Biochemist: The target is a cyanovirin-N domain-containing protein from the fungus Claviceps. Its site is a patch of strands and loops, with aromatic side chains among charged ones, and the binder is an 87-residue helical miniprotein.

Target sequence: MHAISLLAFLLPLVAARNHKQCDCWSFNDPDGWGYNTGLTHYVCNNYYSEKKTALYDDGLGRCLSRNEQIDGDEWQLLCQQAGQNGYHAITADGDIDLSSPKEYRKDVFGHCLK

Starting binder: QSAADKSPGEELTPAESEAVKARVRADPDALRYVQDFARRYRAAEGDLAERNRLAVEFVREMKERFGFSDREGLDLIDAVELGEEFN

The two are predicted to dock like this:
Amino acid sequence: MHAISLLAFLLPLVAARNHKQCDCWSFNDPDGWGYNTGLTHYVCNNYYSEKKTALYDDGLGRCLSRNEQIDGDEWQLLCQQAGQNGYHAITADGDIDLSSPKEYRKDVFGHCLK
Amino acid sequence: QSAADKSPGEELTPAESEAVKARVRADPDALRYVQDFARRYRAAEGDLAERNRLAVEFVREMKERFGFSDREGLDLIDAVELGEEFN
Repeated sequence: MHAISLLAFLLPLVAARNHKQCDCWSFNDPDGWGYNTGLTHYVCNNYYSEKKTALYDDGLGRCLSRNEQIDGDEWQLLCQQAGQNGYHAITADGDIDLSSPKEYRKDVFGHCLK
Repeated sequence: QSAADKSPGEELTPAESEAVKARVRADPDALRYVQDFARRYRAAEGDLAERNRLAVEFVREMKERFGFSDREGLDLIDAVELGEEFN
């Protein structure tokens, strides 16, 4: 029994769970499920930008990690928590605008492109 | 658990994703609609607002016209974005 064998089992699982690009979806009456770029921007900048693990891309409306460092389960939890607890707009400099009113979304999920 | 029973946030397994694509291929009207969506979605590259409008419409239409769940519709959008041609 070698440590290499155990590590080989873990590598595929880590790669399958980590993602390069993710976004948040919300249910918007009356149209249905759609991308929520404001929520995505907030989650990306509040939880990933400071560590430099991911950056928000305005053109795609997604949080991008060149090194595939976004955990899909974590991303979904953060989208849902931010929607439920309330999230602020992001300034032009990429900072959370605490003076902006909070927005809320009860029906949210995380989505990562395969 | 079947793909039809999953909430929108529950990812499909690879086998479930292939079954959804196969279901599209087996229904000529659904296939035509999905191929048309793919053309419009790709033409809207760089236009986030239009891509979002198309995606919302697609999930709704796949559900209302062809009986796909929200999760299945979302999975098909991913397939289109990743280059699926449904041949």

How do they meet?

Structural biologist: The structures and binding effects are all computed, and would need confirming by experiment. On binder helix 3, Asn52 and Ala55 lie against target Tyr35. Helix 4 reaches the target's Trp25, Trp33, Arg62 and the stretch from Phe109 to Lys114, while a binder loop rests on target Trp33 and Phe109.

Biochemist: The first step is A26G. What happens?

Structural biologist: Predicted binding is essentially unchanged. Neither alanine nor glycine makes a lasting target contact from this spot in helix 1, and the starting sequence remains the working design.

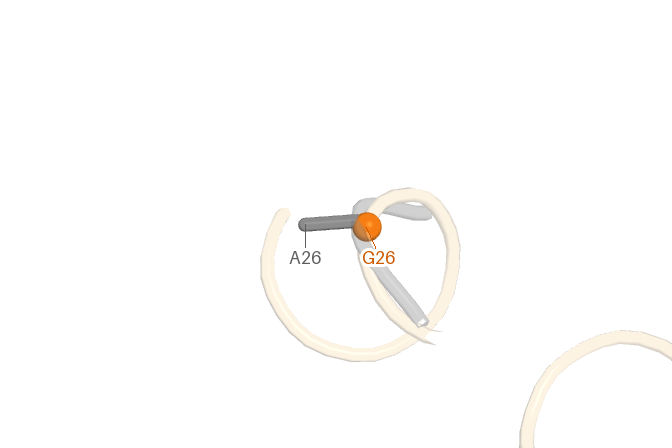
A26G, with no target residue near enough to draw; close-ups show old side chains in gray, new ones in orange and target residues in blue. Dashes in these pictures mark polar contacts in a single prediction; the text follows the consensus of the predictions, so the two can differ.

Biochemist: What about P8S/E81D?

Structural biologist: The pair is predicted to impair binding severely. Loop residue Pro8 sat against target Trp33 and Phe109, and Glu81 in helix 4 formed a salt bridge with target Arg62. Serine offers less nonpolar surface and aspartate has a shorter reach, but the variant cannot be placed reliably, and either could be responsible.

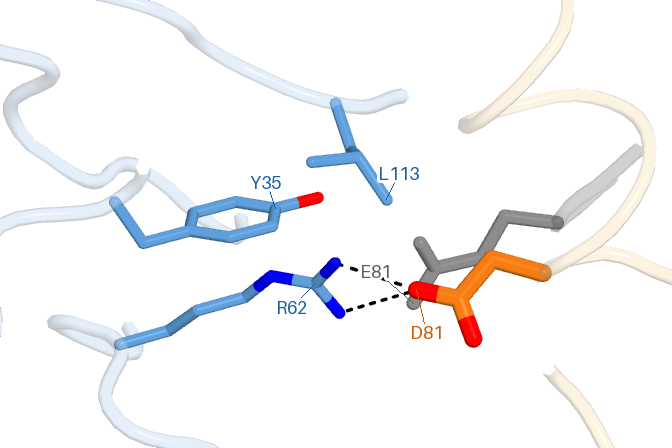
E81D with target Tyr35, Arg62 and Leu113.

Biochemist: And G9I/E81Y?

Structural biologist: The modelled interaction gets much weaker, with no dependable bound arrangement. Isoleucine adds bulk where loop residue Gly9 only grazed target Gln76 and Phe109, while tyrosine removes the charge facing target Arg62. This step cannot separate the two effects.

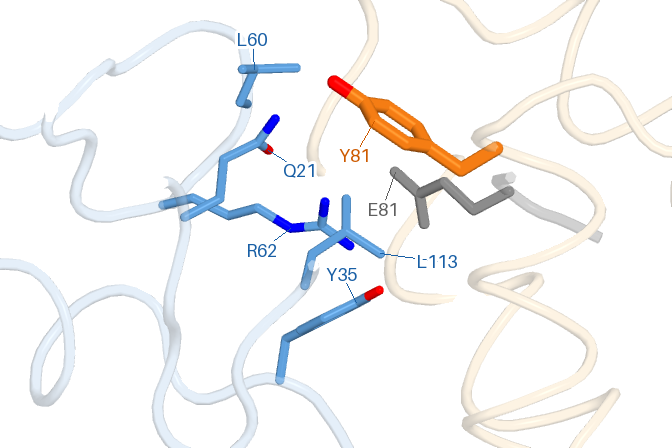
E81Y with target Gln21, Tyr35, Leu60, Arg62 and Leu113.

Biochemist: What does A55P do?

Structural biologist: It is predicted to impair binding greatly. Ala55 nestled against target Tyr35, and the variant has no clear position on the target. Proline lacks the backbone hydrogen-bond donor a helix relies on, so it probably distorts helix 3 where it meets the site.

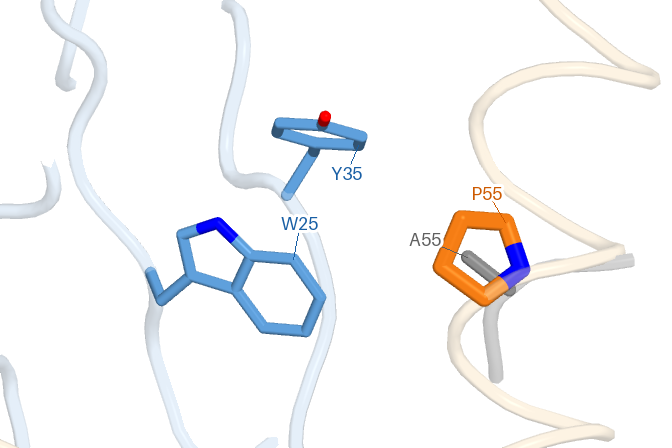
A55P with target Trp25 and Tyr35.

Biochemist: How does G9F fare?

Structural biologist: The modelled interaction becomes far weaker. Glycine's glancing contact with target Gln76 and Phe109 gives way to an uncertain placement of the whole binder. There may be no room for a ring, or the loop may need glycine's backbone freedom.

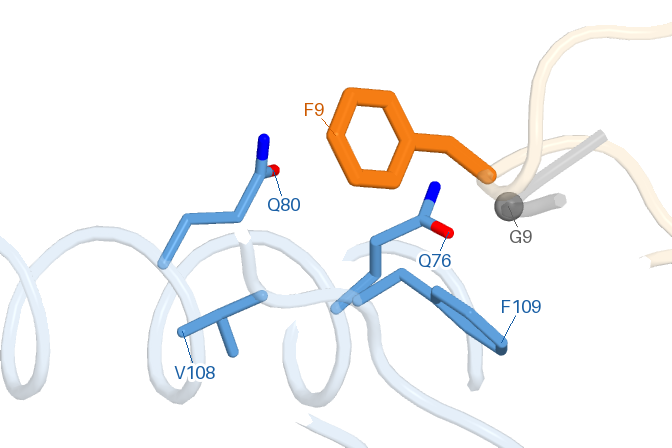
G9F with target Gln76, Gln80, Val108 and Phe109.

Biochemist: What comes of P8L/N52I?

Structural biologist: Together they are predicted to impair binding. Leu8 keeps proline's contacts with target Trp33 and Phe109. Ile52 still touches target Tyr35, but cannot make asparagine's hydrogen bond to its backbone. Binder Tyr41, Leu48 and Val56 also lose their respective contacts with target Tyr35, Thr37 and Asp31. Asn52 may help seat helix 3, though neither substitution is tested alone.

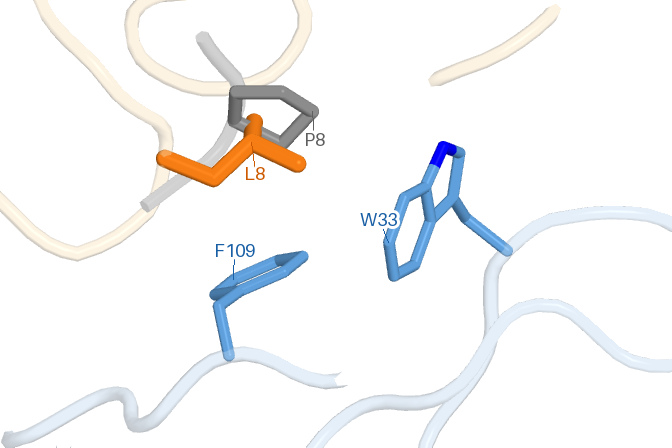
P8L with target Trp33 and Phe109.

Biochemist: And V59L?

Structural biologist: The modelled interaction gets much stronger. Val59 in helix 3 had no consistent target contact, whereas leucine reaches target Trp25. The extra carbon probably lets it cover more of the indole ring, burying nonpolar surface. This becomes the working design.

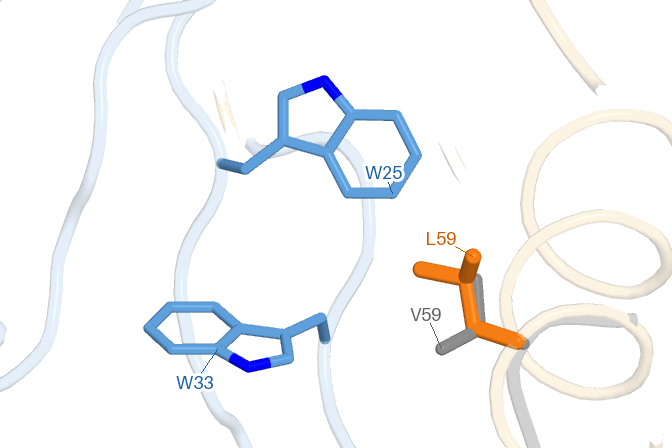
V59L with target Trp25 and Trp33.

Biochemist: From there, what does R60Y/L74N do?

Structural biologist: It is predicted to impair binding sharply, leaving no trustworthy model of the complex. Arg60 in helix 3 only brushed target Asp31, but Leu74 in helix 4 lay among target Trp25, Phe109 and His111. Burying a polar amide among those rings could be costly, although the tyrosine may contribute too.

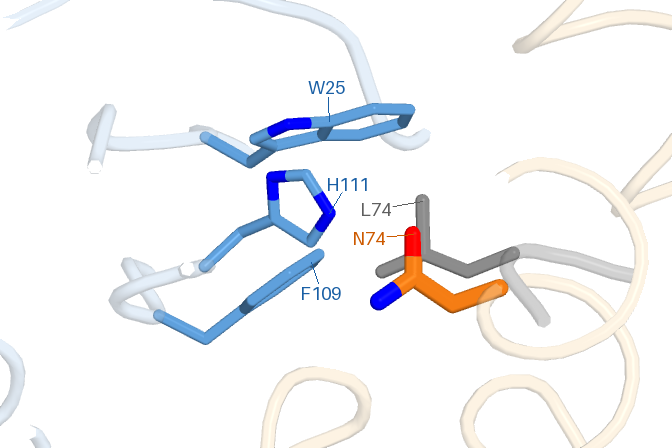
L74N with target Trp25, Phe109 and His111.

Biochemist: How about K21A/Y41F?

Structural biologist: This pair is predicted to improve binding, and both substitutions join V59L in the working design. Position 21 in helix 1 has no regular target partner before or after. In helix 2, Phe41 gives up tyrosine's hydrogen bond to target Tyr35 and merely skims that residue, while binder Pro8 loses contact with target Trp33. These contacts explain neither the gain nor which substitution supplies it.

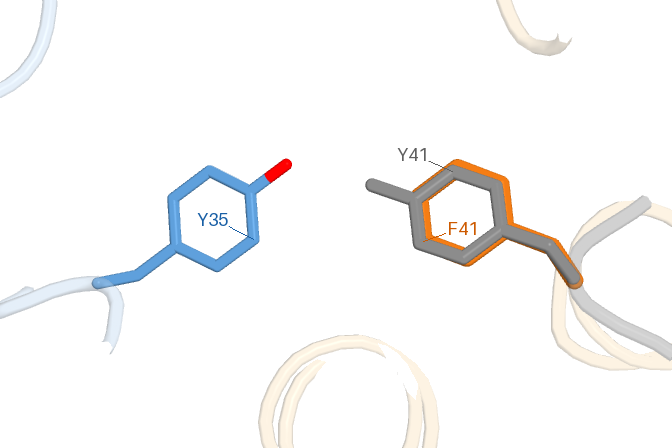
Y41F with target Tyr35.

Biochemist: What happens with R60K?

Structural biologist: The modelled interaction holds about level, so arginine stays. In the working design, Arg60 now hydrogen-bonds to the backbone of target Asp31; lysine just brushes target Pro30 and Asp31. That bond appears dispensable, at least while the positive charge remains.

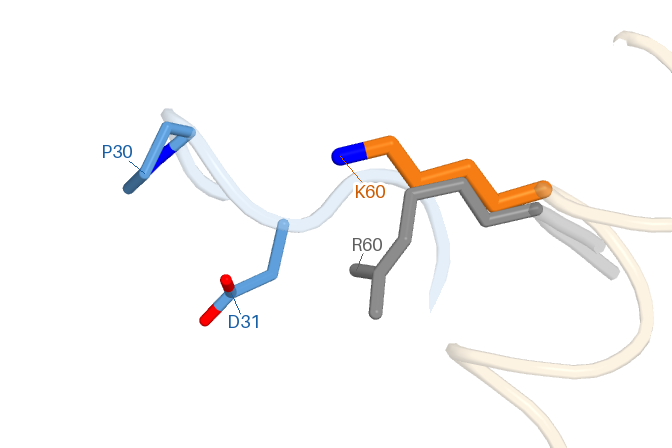
R60K with target Pro30 and Asp31.

Biochemist: And with R51Q?

Structural biologist: The substitution is predicted to impair binding. Arg51 in helix 3 made only fleeting contact with target Tyr35, and glutamine has no persistent partner there. Binder Ala55 also loses its packing against that tyrosine, suggesting that arginine helps position the helix.

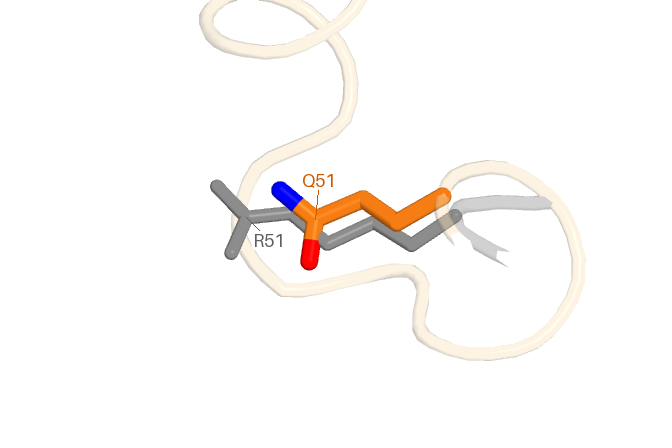
R51Q, with no target residue close enough to be drawn.

Biochemist: What is the effect of D78V?

Structural biologist: The modelled interaction gets far weaker. Asp78 in helix 4 hydrogen-bonded to target His111 and lay against both it and Leu113. The variant has no reliable placement, but a likely cause is that valine's side chain cannot accept that hydrogen bond.

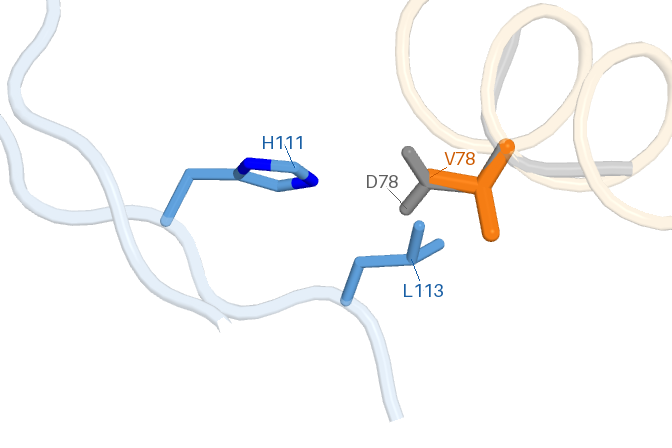
D78V, overlaid on the working design's pose, with target His111 and Leu113.

Biochemist: How does E81Q compare?

Structural biologist: It is predicted to impair binding. Glutamine keeps the contact with target Leu113 and hydrogen-bonds to target Tyr35 and Arg62, but the salt bridge is gone. Because the two side chains are nearly the same size, this points to the value of a negative charge opposite the arginine.

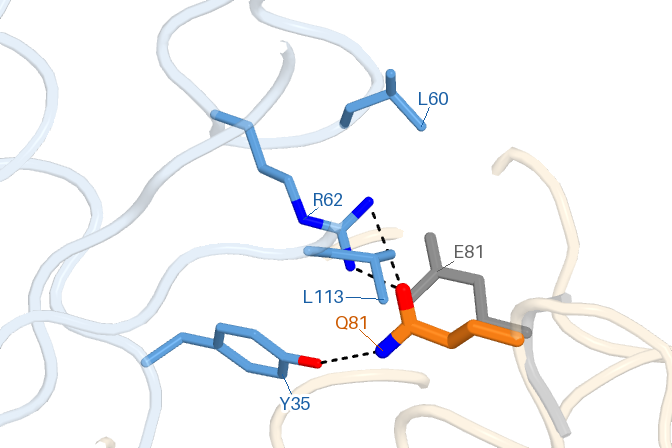
E81Q with target Tyr35, Leu60, Arg62 and Leu113.

Biochemist: What about P8I/V56W?

Structural biologist: Predicted binding hardly moves, and neither is kept. Ile8 touches target Trp33 as well as Phe109, and Trp56 in helix 3 rests on target Asp31 as valine did. Binder Ala4 gains contacts with target Phe27, Trp33 and Asp107. However, binder Ser7, Arg60 and Asp70 lose their respective hydrogen bonds to target Gln76, Asp31 and Trp33, so gains and losses may cancel.

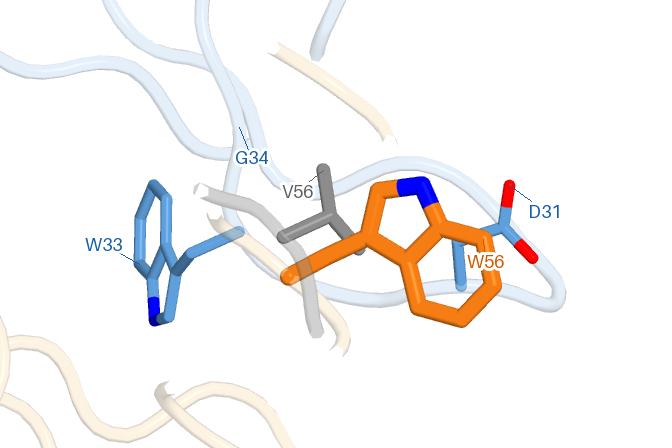
V56W with target Asp31, Trp33 and Gly34.

Biochemist: And D78Q?

Structural biologist: This is predicted to impair binding heavily. Glutamine trades aspartate's contacts with target His111 and Leu113 for a hydrogen bond to the backbone of target Cys112. Binder Pro8 regains target Trp33, and binder Glu81 bonds to target Tyr35 but also approaches the like-charged target Asp23. Binder Ser7 and Arg60 lose their hydrogen bonds. The longer, neutral side chain seems to shift the wider interface.

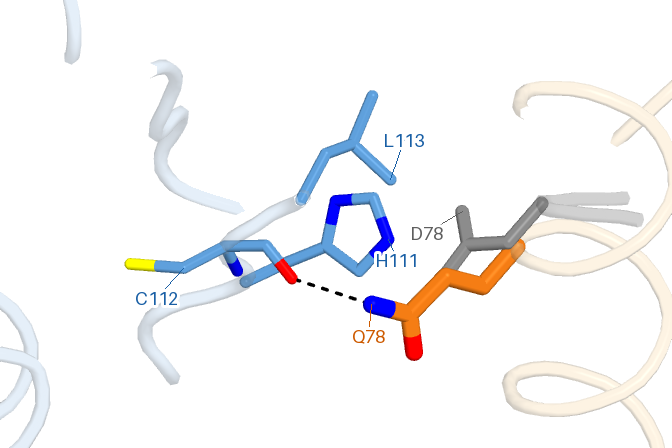
D78Q with target His111, Cys112 and Leu113.

Biochemist: What does V56R do?

Structural biologist: The modelled interaction is about as strong as before, so valine stays. Arginine extends the contact from target Asp31 to Trp33 and Gly34, without forming a salt bridge. Touching more of the target brings no evident benefit here.

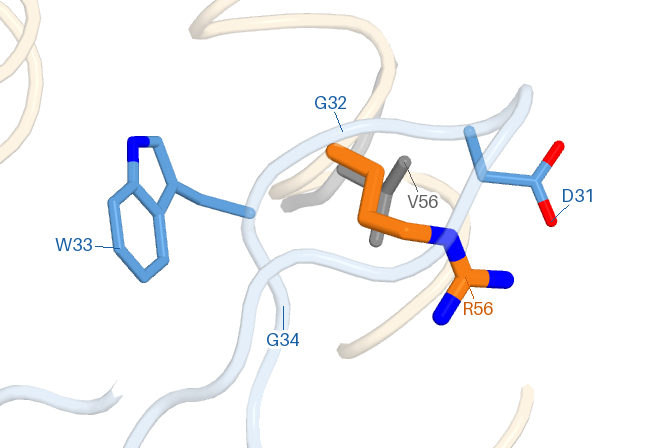
V56R with target Asp31, Gly32, Trp33 and Gly34.

Biochemist: How does R60H/E81Y turn out?

Structural biologist: The modelled interaction gets much weaker. His60 loses arginine's bond to the backbone of target Asp31, and Tyr81 lies against target Arg62 and Leu113 without a salt bridge. Binder Pro8 does regain target Trp33. Losing glutamate's charge fits the E81Q result, but the histidine may share the blame.

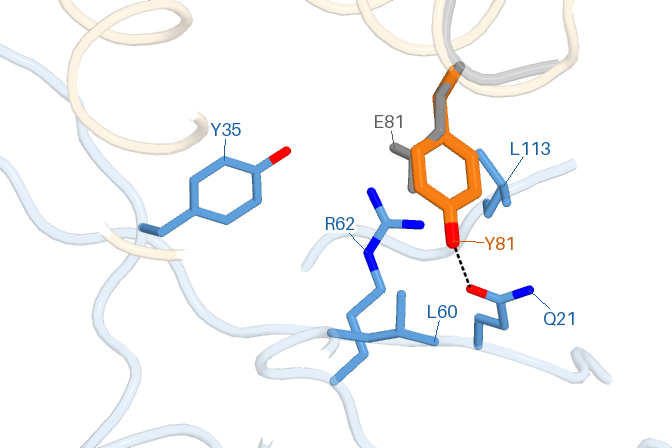
E81Y with target Gln21, Tyr35, Leu60, Arg62 and Leu113.

Biochemist: And L74V?

Structural biologist: It is predicted to improve binding, and enters the working design. Leucine touched target Trp25, Phe109 and His111, whereas valine keeps only His111. Meanwhile, binder Pro8 returns to target Trp33, and binder Asp75 gains a salt bridge with target Lys114. A smaller, still nonpolar side chain may let its neighbours settle closer.

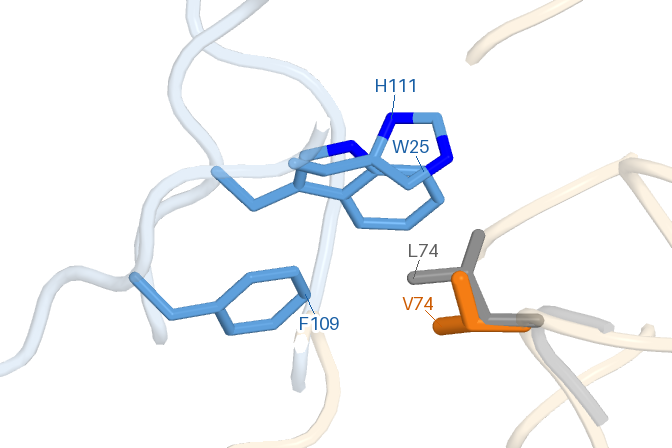
L74V with target Trp25, Phe109 and His111.

Biochemist: Which design is best overall?

Structural biologist: The one carrying K21A/Y41F/V59L/L74V. Its modelled interaction is far stronger than the starting binder's, and its interface is predicted with confidence.

Final binder: QSAADKSPGEELTPAESEAVAARVRADPDALRYVQDFARRFRAAEGDLAERNRLAVEFLREMKERFGFSDREGVDLIDAVELGEEFN

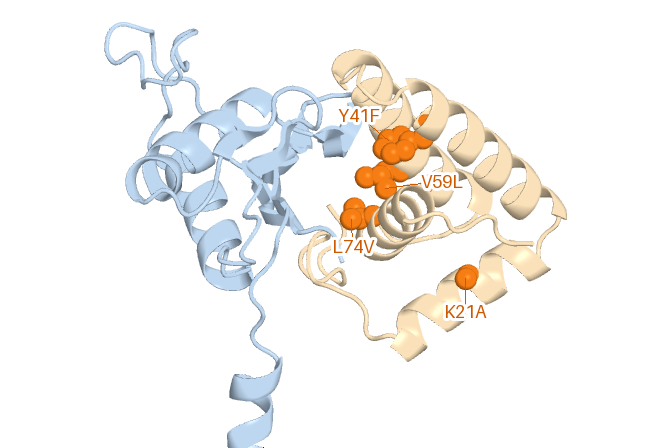
The whole final complex, with the target in pale blue, the binder in pale orange and side chains that differ from the start as orange spheres.

Biochemist: So what does this target want from a binder?

Structural biologist: The predictions favor nonpolar side chains sized to fit the target's rings: leucine at binder position 59 against target Trp25, and valine at 74 against target His111. They also favor two acids on helix 4, Asp78 for target His111 and Glu81 for target Arg62; glutamine replaces neither adequately.

Around these, the favored design keeps Asn52 and Ala55 against target Tyr35, with Arg51 nearby, and Pro8 and Asp70 against target Trp33, though Pro8, Asn52 and Asp70 are never tested alone. Ala21 and Phe41 are supported only as a pair. Binder position 56 tolerates larger residues, and 60 accepts lysine. The predictions argue against proline at 55, bulk at 9, losing the charge at 78 or 81 and, less certainly, a polar side chain at 74.